# Editing a nanobody against an Aurantimonas peptidoglycan-binding domain

The surface this nanobody covered was a mostly helical, largely nonpolar face of a peptidoglycan-binding domain-containing protein from Aurantimonas, along with nearby loops. Every structure and outcome here came from computation, and no affinity was measured.

Target: MSPTLKERDESMDVYALQIVLGALGYCTSMDGTYGRMTTNAVSHFQEKHKLPMTGEADSRTARRIKLEIQERGRRLRSAALAAGQVA

Starting nanobody: EVQLQASGGGLVQAGGSLRLSCAASRSIADILFTGWYRQAPGKQRELVASIVSDISNYYPDSVKGRFAISRDNAENTVYLQMNSLKPEDTAVYYCNTGENVLKFFWGQGTQVTVSS

The predicted pose of the binder on its target:
């Protein structure tokens, strides 16, 4: 059992990863196939967040993706509250 | 471990509506992602709606404007509202959810049949 998604993997888990990467602004095929676009998106995310640039979605990378989405959610909620208070 | 129960399928006339439910066995407040998918006979499973935390919703063009995903954290349930149904929407519909991108849980499918 491998907790890693990587190039050439084909699965619905890869599909879900691609959707999440799209939510972060990365362009992927969203086809359930871990191809070059998915590898490049993960590598770019890893570089941006000072992780090893493997292009593979391992446990550390997955945890950092979750944190980034949570942080963006907090920022969007904070912006909405500030706008509501001003209005 | 999260267990998902998809429900709300059935037989409906073209132009009708259905609301599917994907009920989680535990709190979904930390859910990163929920998706709805469908699989027609002889076809690959395809995404029809997704929601990523509080930051985005997505729909493919085939259902955009007709389907709407929503989440109710108090009821631990994600919904798919399907309007203006067409015979080509006939499929088994599935939901999934995950707290991170390496661990997803899948619900059992629910049959939707749209008659002309």
């Amino acid at each position: 059992m491998s907790p890693t998604l990587k190039e050439r993997d084909e699965s619905m888990d890869v599909y879900a990863l691609q959707i999440v990467l799209g939510a972060l602004g990365y362009c992927t095929s969203m086809d359930g196939t871990y191809g070059r676009m998915t590898t490049n998106a993960v590598s770019h995310f890893q570089e941006k967040h000072k992780l090893p640039m493997t292009g593979e979605a391992d446990s550390r990378t997955a945890r950092r993706i979750k944190l980034e989405i949570q942080e963006r959610g907090r920022r969007l909620r904070s912006a909405a509250l500030a706008a509501g208070q001003v209005a | 471990e999260v267990q998902l129960q998809a429900s709300g399928g059935g037989l409906v006339q073209a132009g009708g509506s259905l609301r599917l439910s994907c009920a989680a066995s535990r709190s979904i407040a930390d859910i990163l992602f929920t998706g709805w998918y469908r699989q027609a006979p002889g076809k690959q499973r395809e995404l029809v709606a997704s929601i990523v935390s509080d930051i985005s919703n997505y729909y493919p063009d085939s259902v955009k404007g007709r389907f709407a995903i929503s989440r109710d954290n108090a009821e631990n349930t994600v919904y798919l509202q399907m309007n203006s149904l067409k015979p080509e929407d006939t499929a088994v519909y599935y939901c999934n959810t995950g707290e991170n991108v390496l661990k997803f849980f899948w619900g059992q499918g629910t049959q939707v049949t749209v008659s002309s």

Numbering runs sequentially along each chain rather than following an antibody scheme. Each mutant was built on, and compared with, the best design so far, called the reference.

## Mutant 1

The binder's serine 56 went to glycine and phenylalanine 104 to histidine. Ser56 in CDR2 had grazed target Ala23, while Phe104 in CDR3 lay against target Asp13 and Ala16. The mutant was predicted to perform on par with the reference, which stayed. Gly56 made no lasting contact, His104 touched only Asp13, and some packing elsewhere slipped.

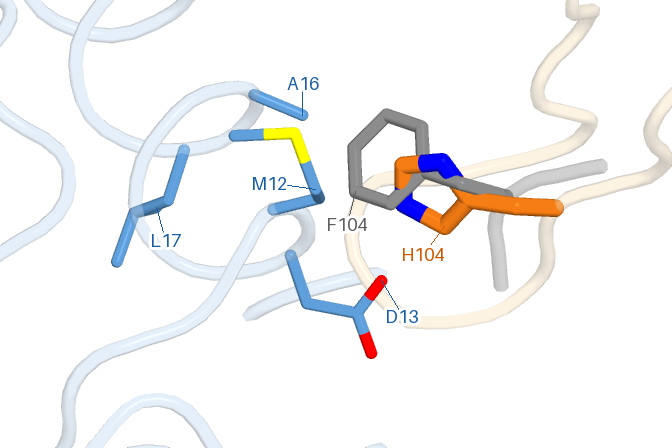
Phenylalanine 104 to histidine near target Asp13 and Ala16, with the old side chain gray, the new one orange and target residues blue. These views use one predicted model apiece and draw its polar contacts as dashes; only those that persist from model to model count as bonds in the text.

## Mutant 2

The edit of phenylalanine 104 to histidine was made alone, at the same spot over target Asp13 and Ala16. With it installed, the binder was predicted to be superior and became the reference. His104 kept both contacts and hydrogen bonded to Asp13. A polar ring probably suited that carboxylate better, and the comparison suggested that Gly56 had cancelled the benefit in mutant 1.

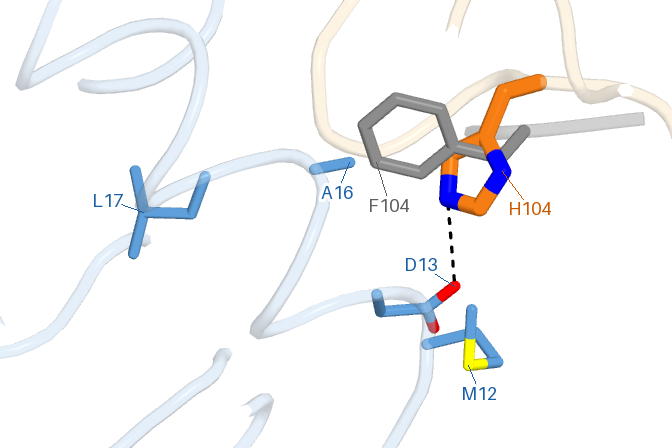
Phenylalanine 104 to histidine beside target Met12, Asp13, Ala16 and Leu17.

## Mutant 3

Tyrosine 58 went to isoleucine in CDR2 and asparagine 100 to valine in CDR3. They had rested on target Met30 and Ala62, respectively. Judged against the reference, the modelled hold was looser. Ile58 still reached Met30, but Val100 leaned on target Lys66, and binder Val101 lost target Ala62. CDR3 may have shifted unfavorably, though either edit could have been responsible.

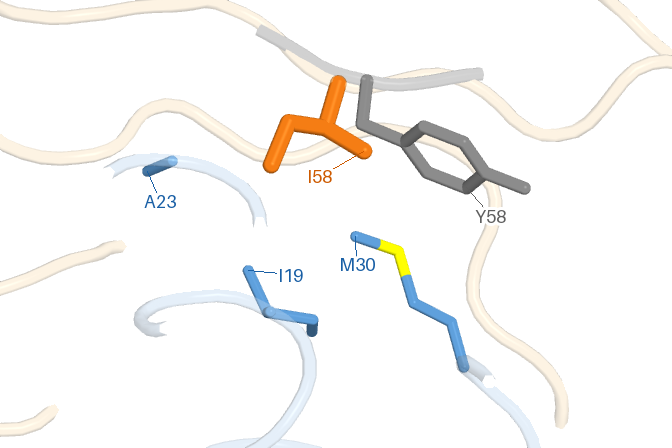
Tyrosine 58 to isoleucine near target Ile19, Ala23 and Met30.

## Mutant 4

Serine 50 went to arginine in CDR2 and leucine 102 to aspartate in CDR3. Ser50 had brushed target Ile19, and Leu102 nestled among target Pro3, Leu5, Asp58 and Ala62. This mutant was predicted to be a far weaker binder. Arg50 packed against Ile19, while Asp102 abandoned the leucine's contacts and hydrogen bonded to target Ser2. A carboxylate plausibly fitted poorly in a greasy pocket bordered by another aspartate, although Arg50 may have contributed.

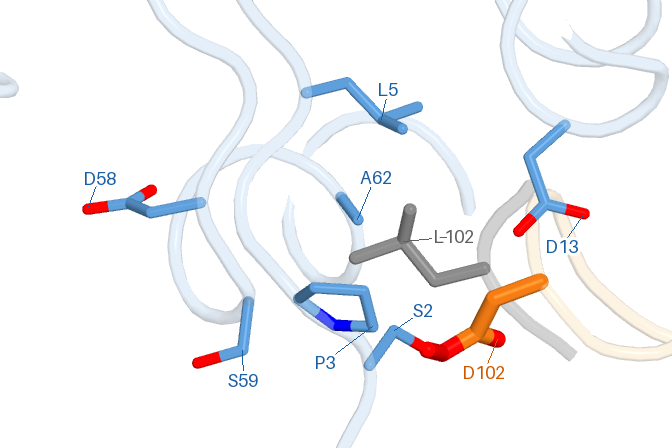
Leucine 102 to aspartate near target Ser2, Pro3, Leu5, Asp58 and Ala62.

## Mutant 5

Serine 50, at the edge of target Ile19, again went to arginine, now with isoleucine 55 to proline. Ile55 in CDR2 had lain across target Ala23, Ile69, Arg72 and Leu76. The computed comparison with the reference came out worse. Arg50 again met Ile19, but Pro55 had no stable contact, and binder Tyr58 left target Met30. Uncovering that nonpolar patch was a likely cost.

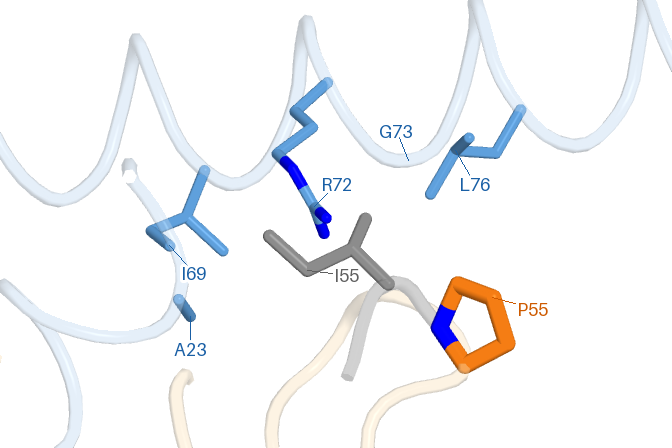
Isoleucine 55 to proline near target Ala23, Ile69, Arg72 and Leu76.

## Mutant 6

The only edit was valine 52 to leucine, where CDR2 touched target Ala23 and Ile69. Against the target, it was predicted to perform worse than the reference. Leu52 kept Ile69 and traded Ala23 for Val20, while binder Phe33 lost Val20 and binder Ile55 lost Ala23. The longer side chain probably crowded its neighbors off the surface.

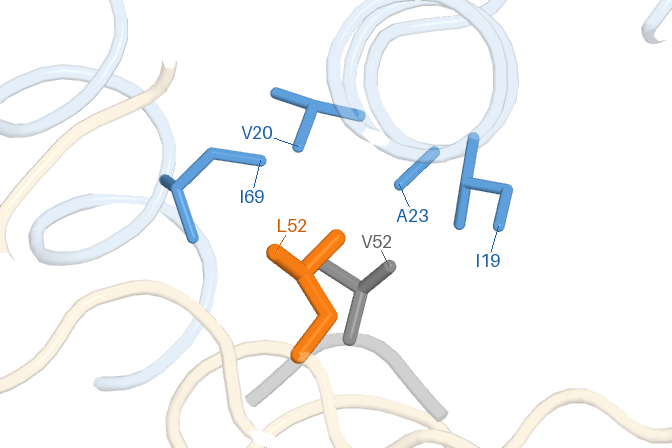
Valine 52 to leucine near target Ile19, Val20, Ala23 and Ile69.

## Mutant 7

Isoleucine 55 went to valine and tyrosine 58 to histidine. Ile55 had covered target Ala23, Ile69, Arg72 and Leu76, and Tyr58 had touched target Met30. With both installed, the modelled binder was superior and became the reference. Val55 kept all but Ala23, His58 moved onto target Ile19, and binder Asp30 gained a hydrogen bond to target Gln70. Smaller side chains may have let the nanobody settle more snugly, but neither edit was tested alone.

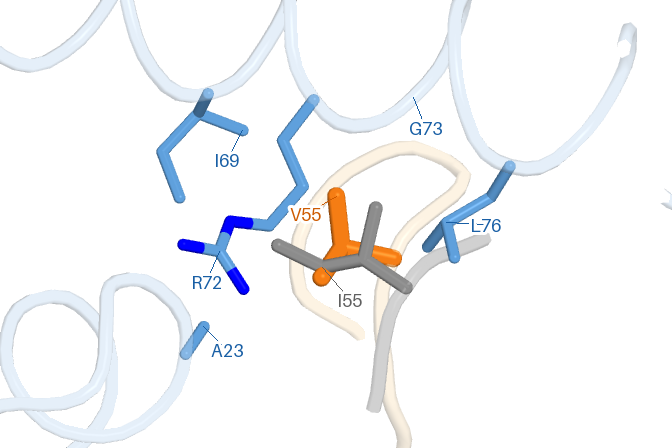
Isoleucine 55 to valine near target Ala23, Ile69, Arg72 and Leu76.

## Mutant 8

In CDR2, aspartate 54 went to isoleucine and histidine 58 to tryptophan. Asp54 had skimmed target Gly73 and Leu76, and His58 lay on target Ile19. The predicted hold was neither firmer nor looser, so the reference stood. Ile54 packed against target Gly73, Leu76 and Arg77, and Trp58 reached target Met30. Losses nearer the center, at target Val20, Ala62 and Lys66, may have offset these gains.

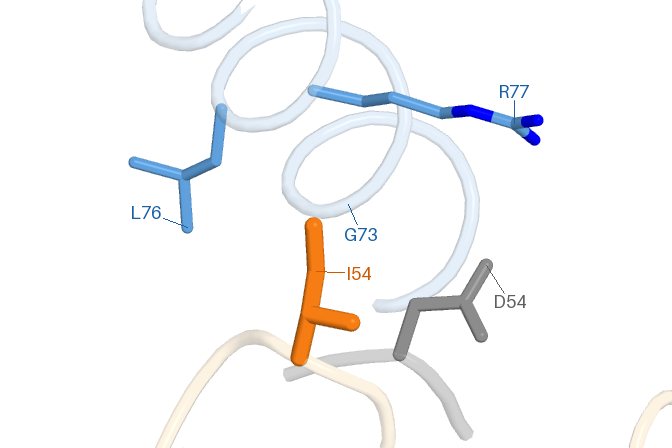
Aspartate 54 to isoleucine near target Gly73, Leu76 and Arg77.

## Mutant 9

Phenylalanine 33 went to leucine in CDR1 and leucine 102 to histidine. Phe33 had covered target Ala16 and Ile19, while Leu102 filled the pocket formed by target Pro3, Thr4, Leu5, Ala57, Asp58 and Ala62. The mutant was computed to bind far more weakly. Leu33 lost Ile19. His102 hydrogen bonded to the Pro3 backbone but packed only against target Ser2 and Leu5, and binder Asp30 lost its polar links. One new hydrogen bond apparently could not repay those losses.

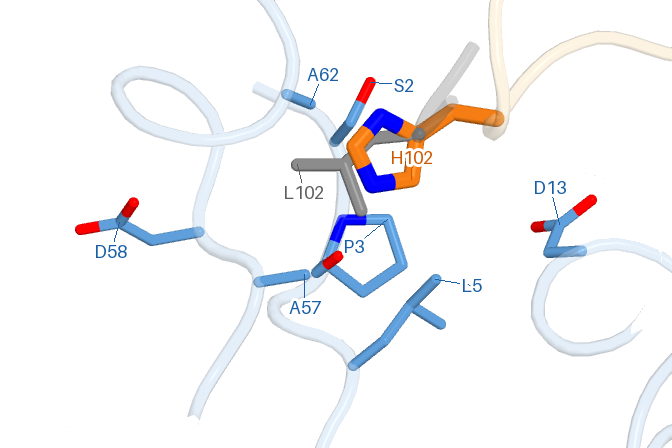
Leucine 102 to histidine near target Ser2, Pro3, Leu5 and Ala62.

## Mutant 10

In CDR3, valine 101 went to phenylalanine and lysine 103 to tyrosine. Val101 had sat among target Leu17, Val20, Ala62 and Ile65, whereas Lys103 had no regular partner. The prediction was far worse than for the reference. Phe101 lost Ile65, Tyr103 only grazed target Asp13, and polar links to target Lys66 and Gln70 broke. The ring at 101 was probably too bulky for that recess.

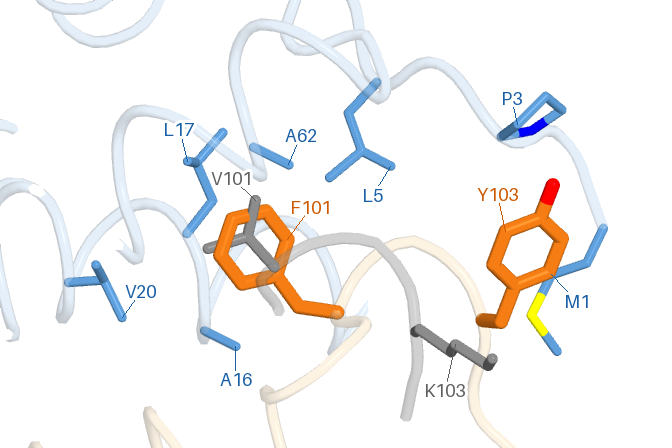
Valine 101 to phenylalanine and lysine 103 to tyrosine near target Leu17, Val20 and Ala62.

## Mutant 11

In CDR1, aspartate 30 went to asparagine and leucine 32 to methionine. Asp30 had formed a salt bridge and a backbone hydrogen bond with target Lys66, plus a hydrogen bond to target Gln70. Leu32 lay against target Val20, Lys66 and Ile69. The mutant was predicted to perform worse. Asn30 kept the hydrogen bonds without the salt bridge, and Met32 kept the leucine's partners. Either the missing charge or methionine's greater flexibility could have mattered.

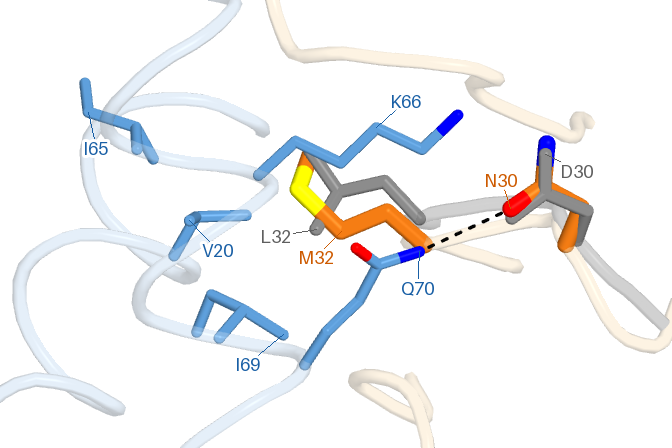
Leucine 32 to methionine and aspartate 30 to asparagine near target Val20, Lys66, Ile69 and Gln70.

## Mutant 12

Phenylalanine 33, over target Ala16 and Ile19, went to tyrosine, and serine 50, just touching Ile19, went to threonine. With these installed, the binder was expected to be far inferior. Thr50 packed against Ile19, but Tyr33 kept only Ala16, and binder Asp30 lost its side-chain links. An added hydroxyl may have been hard to accommodate against this nonpolar helix.

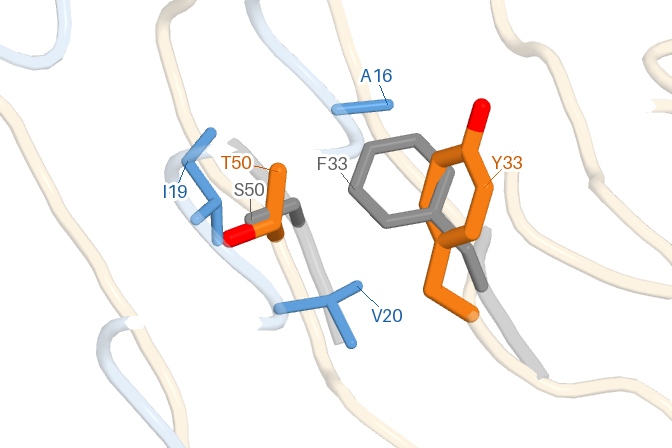
Phenylalanine 33 to tyrosine and serine 50 to threonine near target Ala16, Ile19 and Val20.

## Mutant 13

Aspartate 30 went to tyrosine and leucine 102 to threonine. The former had engaged target Lys66 and Gln70, the latter the pocket around target Leu5. Judged against the reference, the modelled hold was far looser. Tyr30 merely brushed Lys66. Thr102 hydrogen bonded to target Ser2 but kept only Leu5 of the pocket, so two separate attachment points seemed to have weakened together.

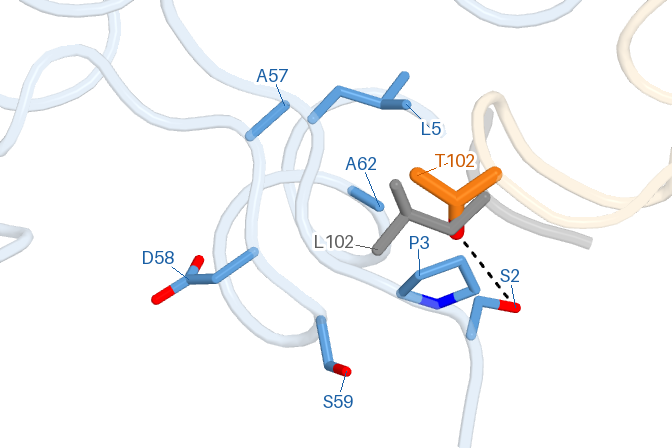
Leucine 102 to threonine near target Ser2, Pro3, Leu5 and Ala62.

## Mutant 14

Serine 53 went to glycine in CDR2 and asparagine 100 to threonine. Ser53 had glanced off target Ile69, and Asn100 rested on target Ala62. This mutant was predicted to be a stronger binder and became the reference. Both new residues touched the target only lightly, and binder Asp30 lost its salt bridge and its bond to target Gln70. The contacts did not explain the gain.

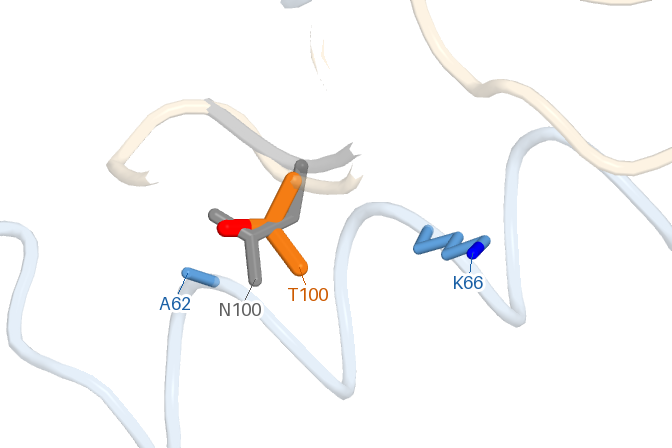
Asparagine 100 to threonine near target Ala62 and Lys66.

## Mutant 15

Valine 52 went to glutamate and, in CDR3, glutamate 99 to isoleucine. Val52 now touched target Ile19, Val20, Ala23 and Ile69, while Glu99 made a backbone hydrogen bond with target Lys66. The computed result was far worse. Ile99 preserved that bond and binder Asp30 regained its side-chain links, but Glu52 kept only Ile19. Placing a charge in that hydrophobic cluster was the likelier cause.

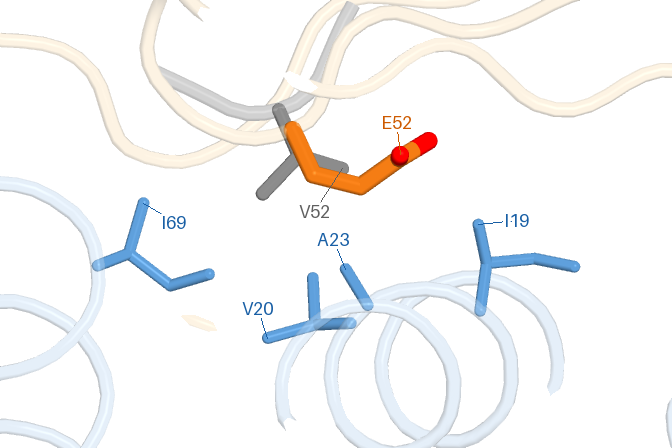
Valine 52 to glutamate near target Ile19, Val20, Ala23 and Ile69.

## Mutant 16

Isoleucine 31 went to methionine in CDR1 and lysine 103 to arginine in CDR3. Neither had touched the target consistently. The mutant was predicted to perform on par with the reference, which was retained. The new side chains also stayed clear, as one might expect of conservative edits outside the interface.

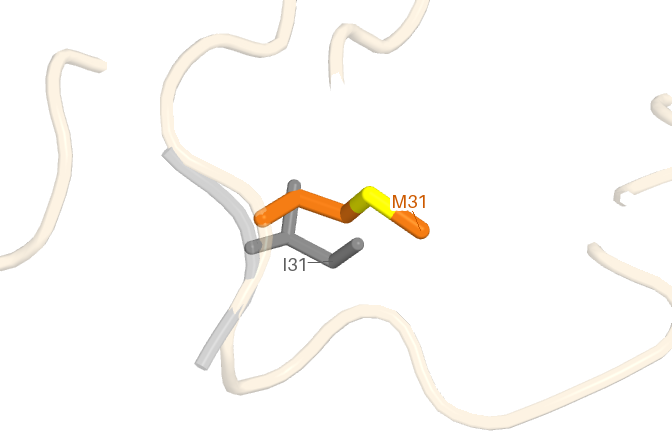
Isoleucine 31 to methionine, with no target residue close enough to draw.

## Mutant 17

Leucine 32 went to phenylalanine and valine 55 to proline. Leu32 had met target Val20, Lys66 and Ile69, and Val55 spanned target Ala23, Ile69, Arg72 and Leu76. With both installed, the modelled binder was far inferior. Pro55 retained only Leu76, echoing mutant 5. Phe32 kept its partners, but its bulk may have displaced CDR1, since binder Phe33 lost target Ile19 and binder Asp30 lost its backbone bond.

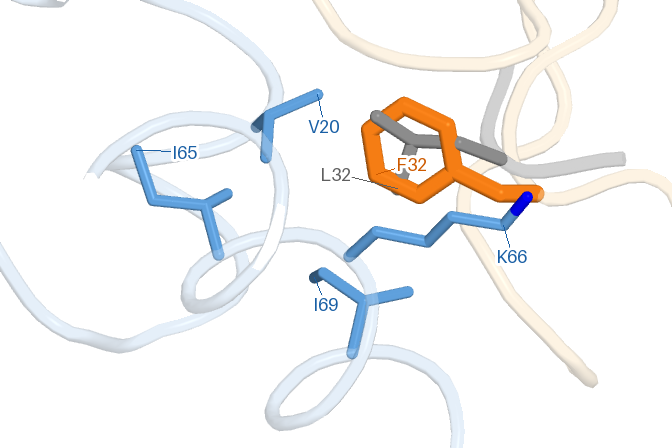
Leucine 32 to phenylalanine near target Val20, Ile65, Lys66 and Ile69.

## Mutant 18

Phenylalanine 33, on target Ala16 and Ile19, went to tryptophan, and leucine 102, in the pocket at target Leu5, went to phenylalanine. The predicted hold was far looser than the reference's. Yet both kept every partner, with Trp33 adding target Val20 and Phe102 adding target Ser59. The contacts did not account for the drop, though oversized rings could have strained the fit.

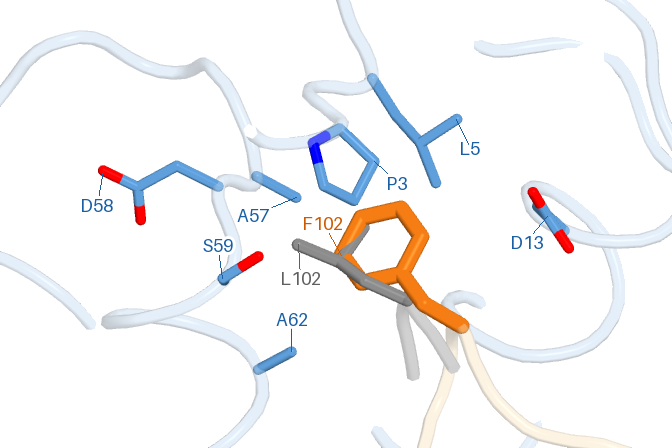
Leucine 102 to phenylalanine near target Pro3, Leu5, Asp58, Ser59 and Ala62.

## Mutant 19

Leucine 102 went to threonine and histidine 104 back to phenylalanine. Leu102 had filled its usual pocket, and His104 rested on target Asp13. The mutant was predicted to bind more weakly. Thr102 reached only target Leu5 and Ala62, while Phe104 touched target Asp13 and Ala16. An underfilled pocket and the reversal of mutant 2's edit probably both contributed.

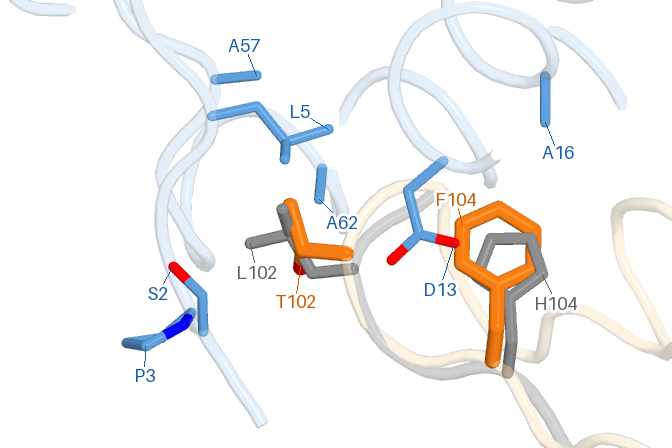
Leucine 102 to threonine and histidine 104 to phenylalanine near target Leu5, Asp13, Ala16 and Ala62.

## The best design

Mutant 14 was the best overall, with a confidently modelled interface and far better predicted binding than the start. It carried serine 53 to glycine, isoleucine 55 to valine, tyrosine 58 to histidine, asparagine 100 to threonine and phenylalanine 104 to histidine.

Final nanobody: EVQLQASGGGLVQAGGSLRLSCAASRSIADILFTGWYRQAPGKQRELVASIVGDVSNHYPDSVKGRFAISRDNAENTVYLQMNSLKPEDTAVYYCNTGETVLKHFWGQGTQVTVSS

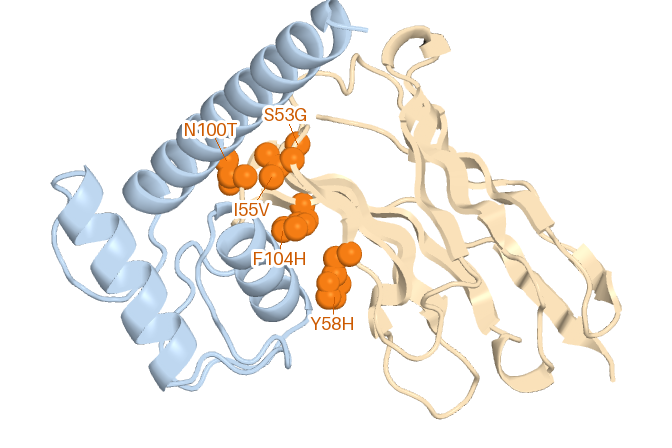
The final complex, with the target pale blue, the binder pale orange and the side chains that differ from the start as orange spheres.

## What this target wanted

The predictions favored a closely fitted hydrophobic core. The binder's Leu32, Phe33, Val52 and Val55 covered the helical patch around target Ile19, Val20, Ala23 and Ile69. Binder Val101 sat by target Leu17 and Ala62, and binder Leu102 filled the pocket at target Pro3 and Leu5. Every mutant that replaced Leu32, Phe33, Val52, Val101 or Leu102 fared worse, although only position 52 was tested alone.

Around that core, the predictions favored histidine at binder 104 beside target Asp13, though its hydrogen bond did not persist in the final model. Binder Asp30 and Glu99 kept backbone hydrogen bonds with target Lys66, while the salt bridge there proved dispensable. Gly53, Val55, His58 and Thr100 arrived in pairs, so their individual worth remained unknown.

The models argued against charged or polar groups in the nonpolar sites, proline at binder 55, and larger side chains where the existing ones already fitted. Extra contacts alone were no assurance of better predicted binding.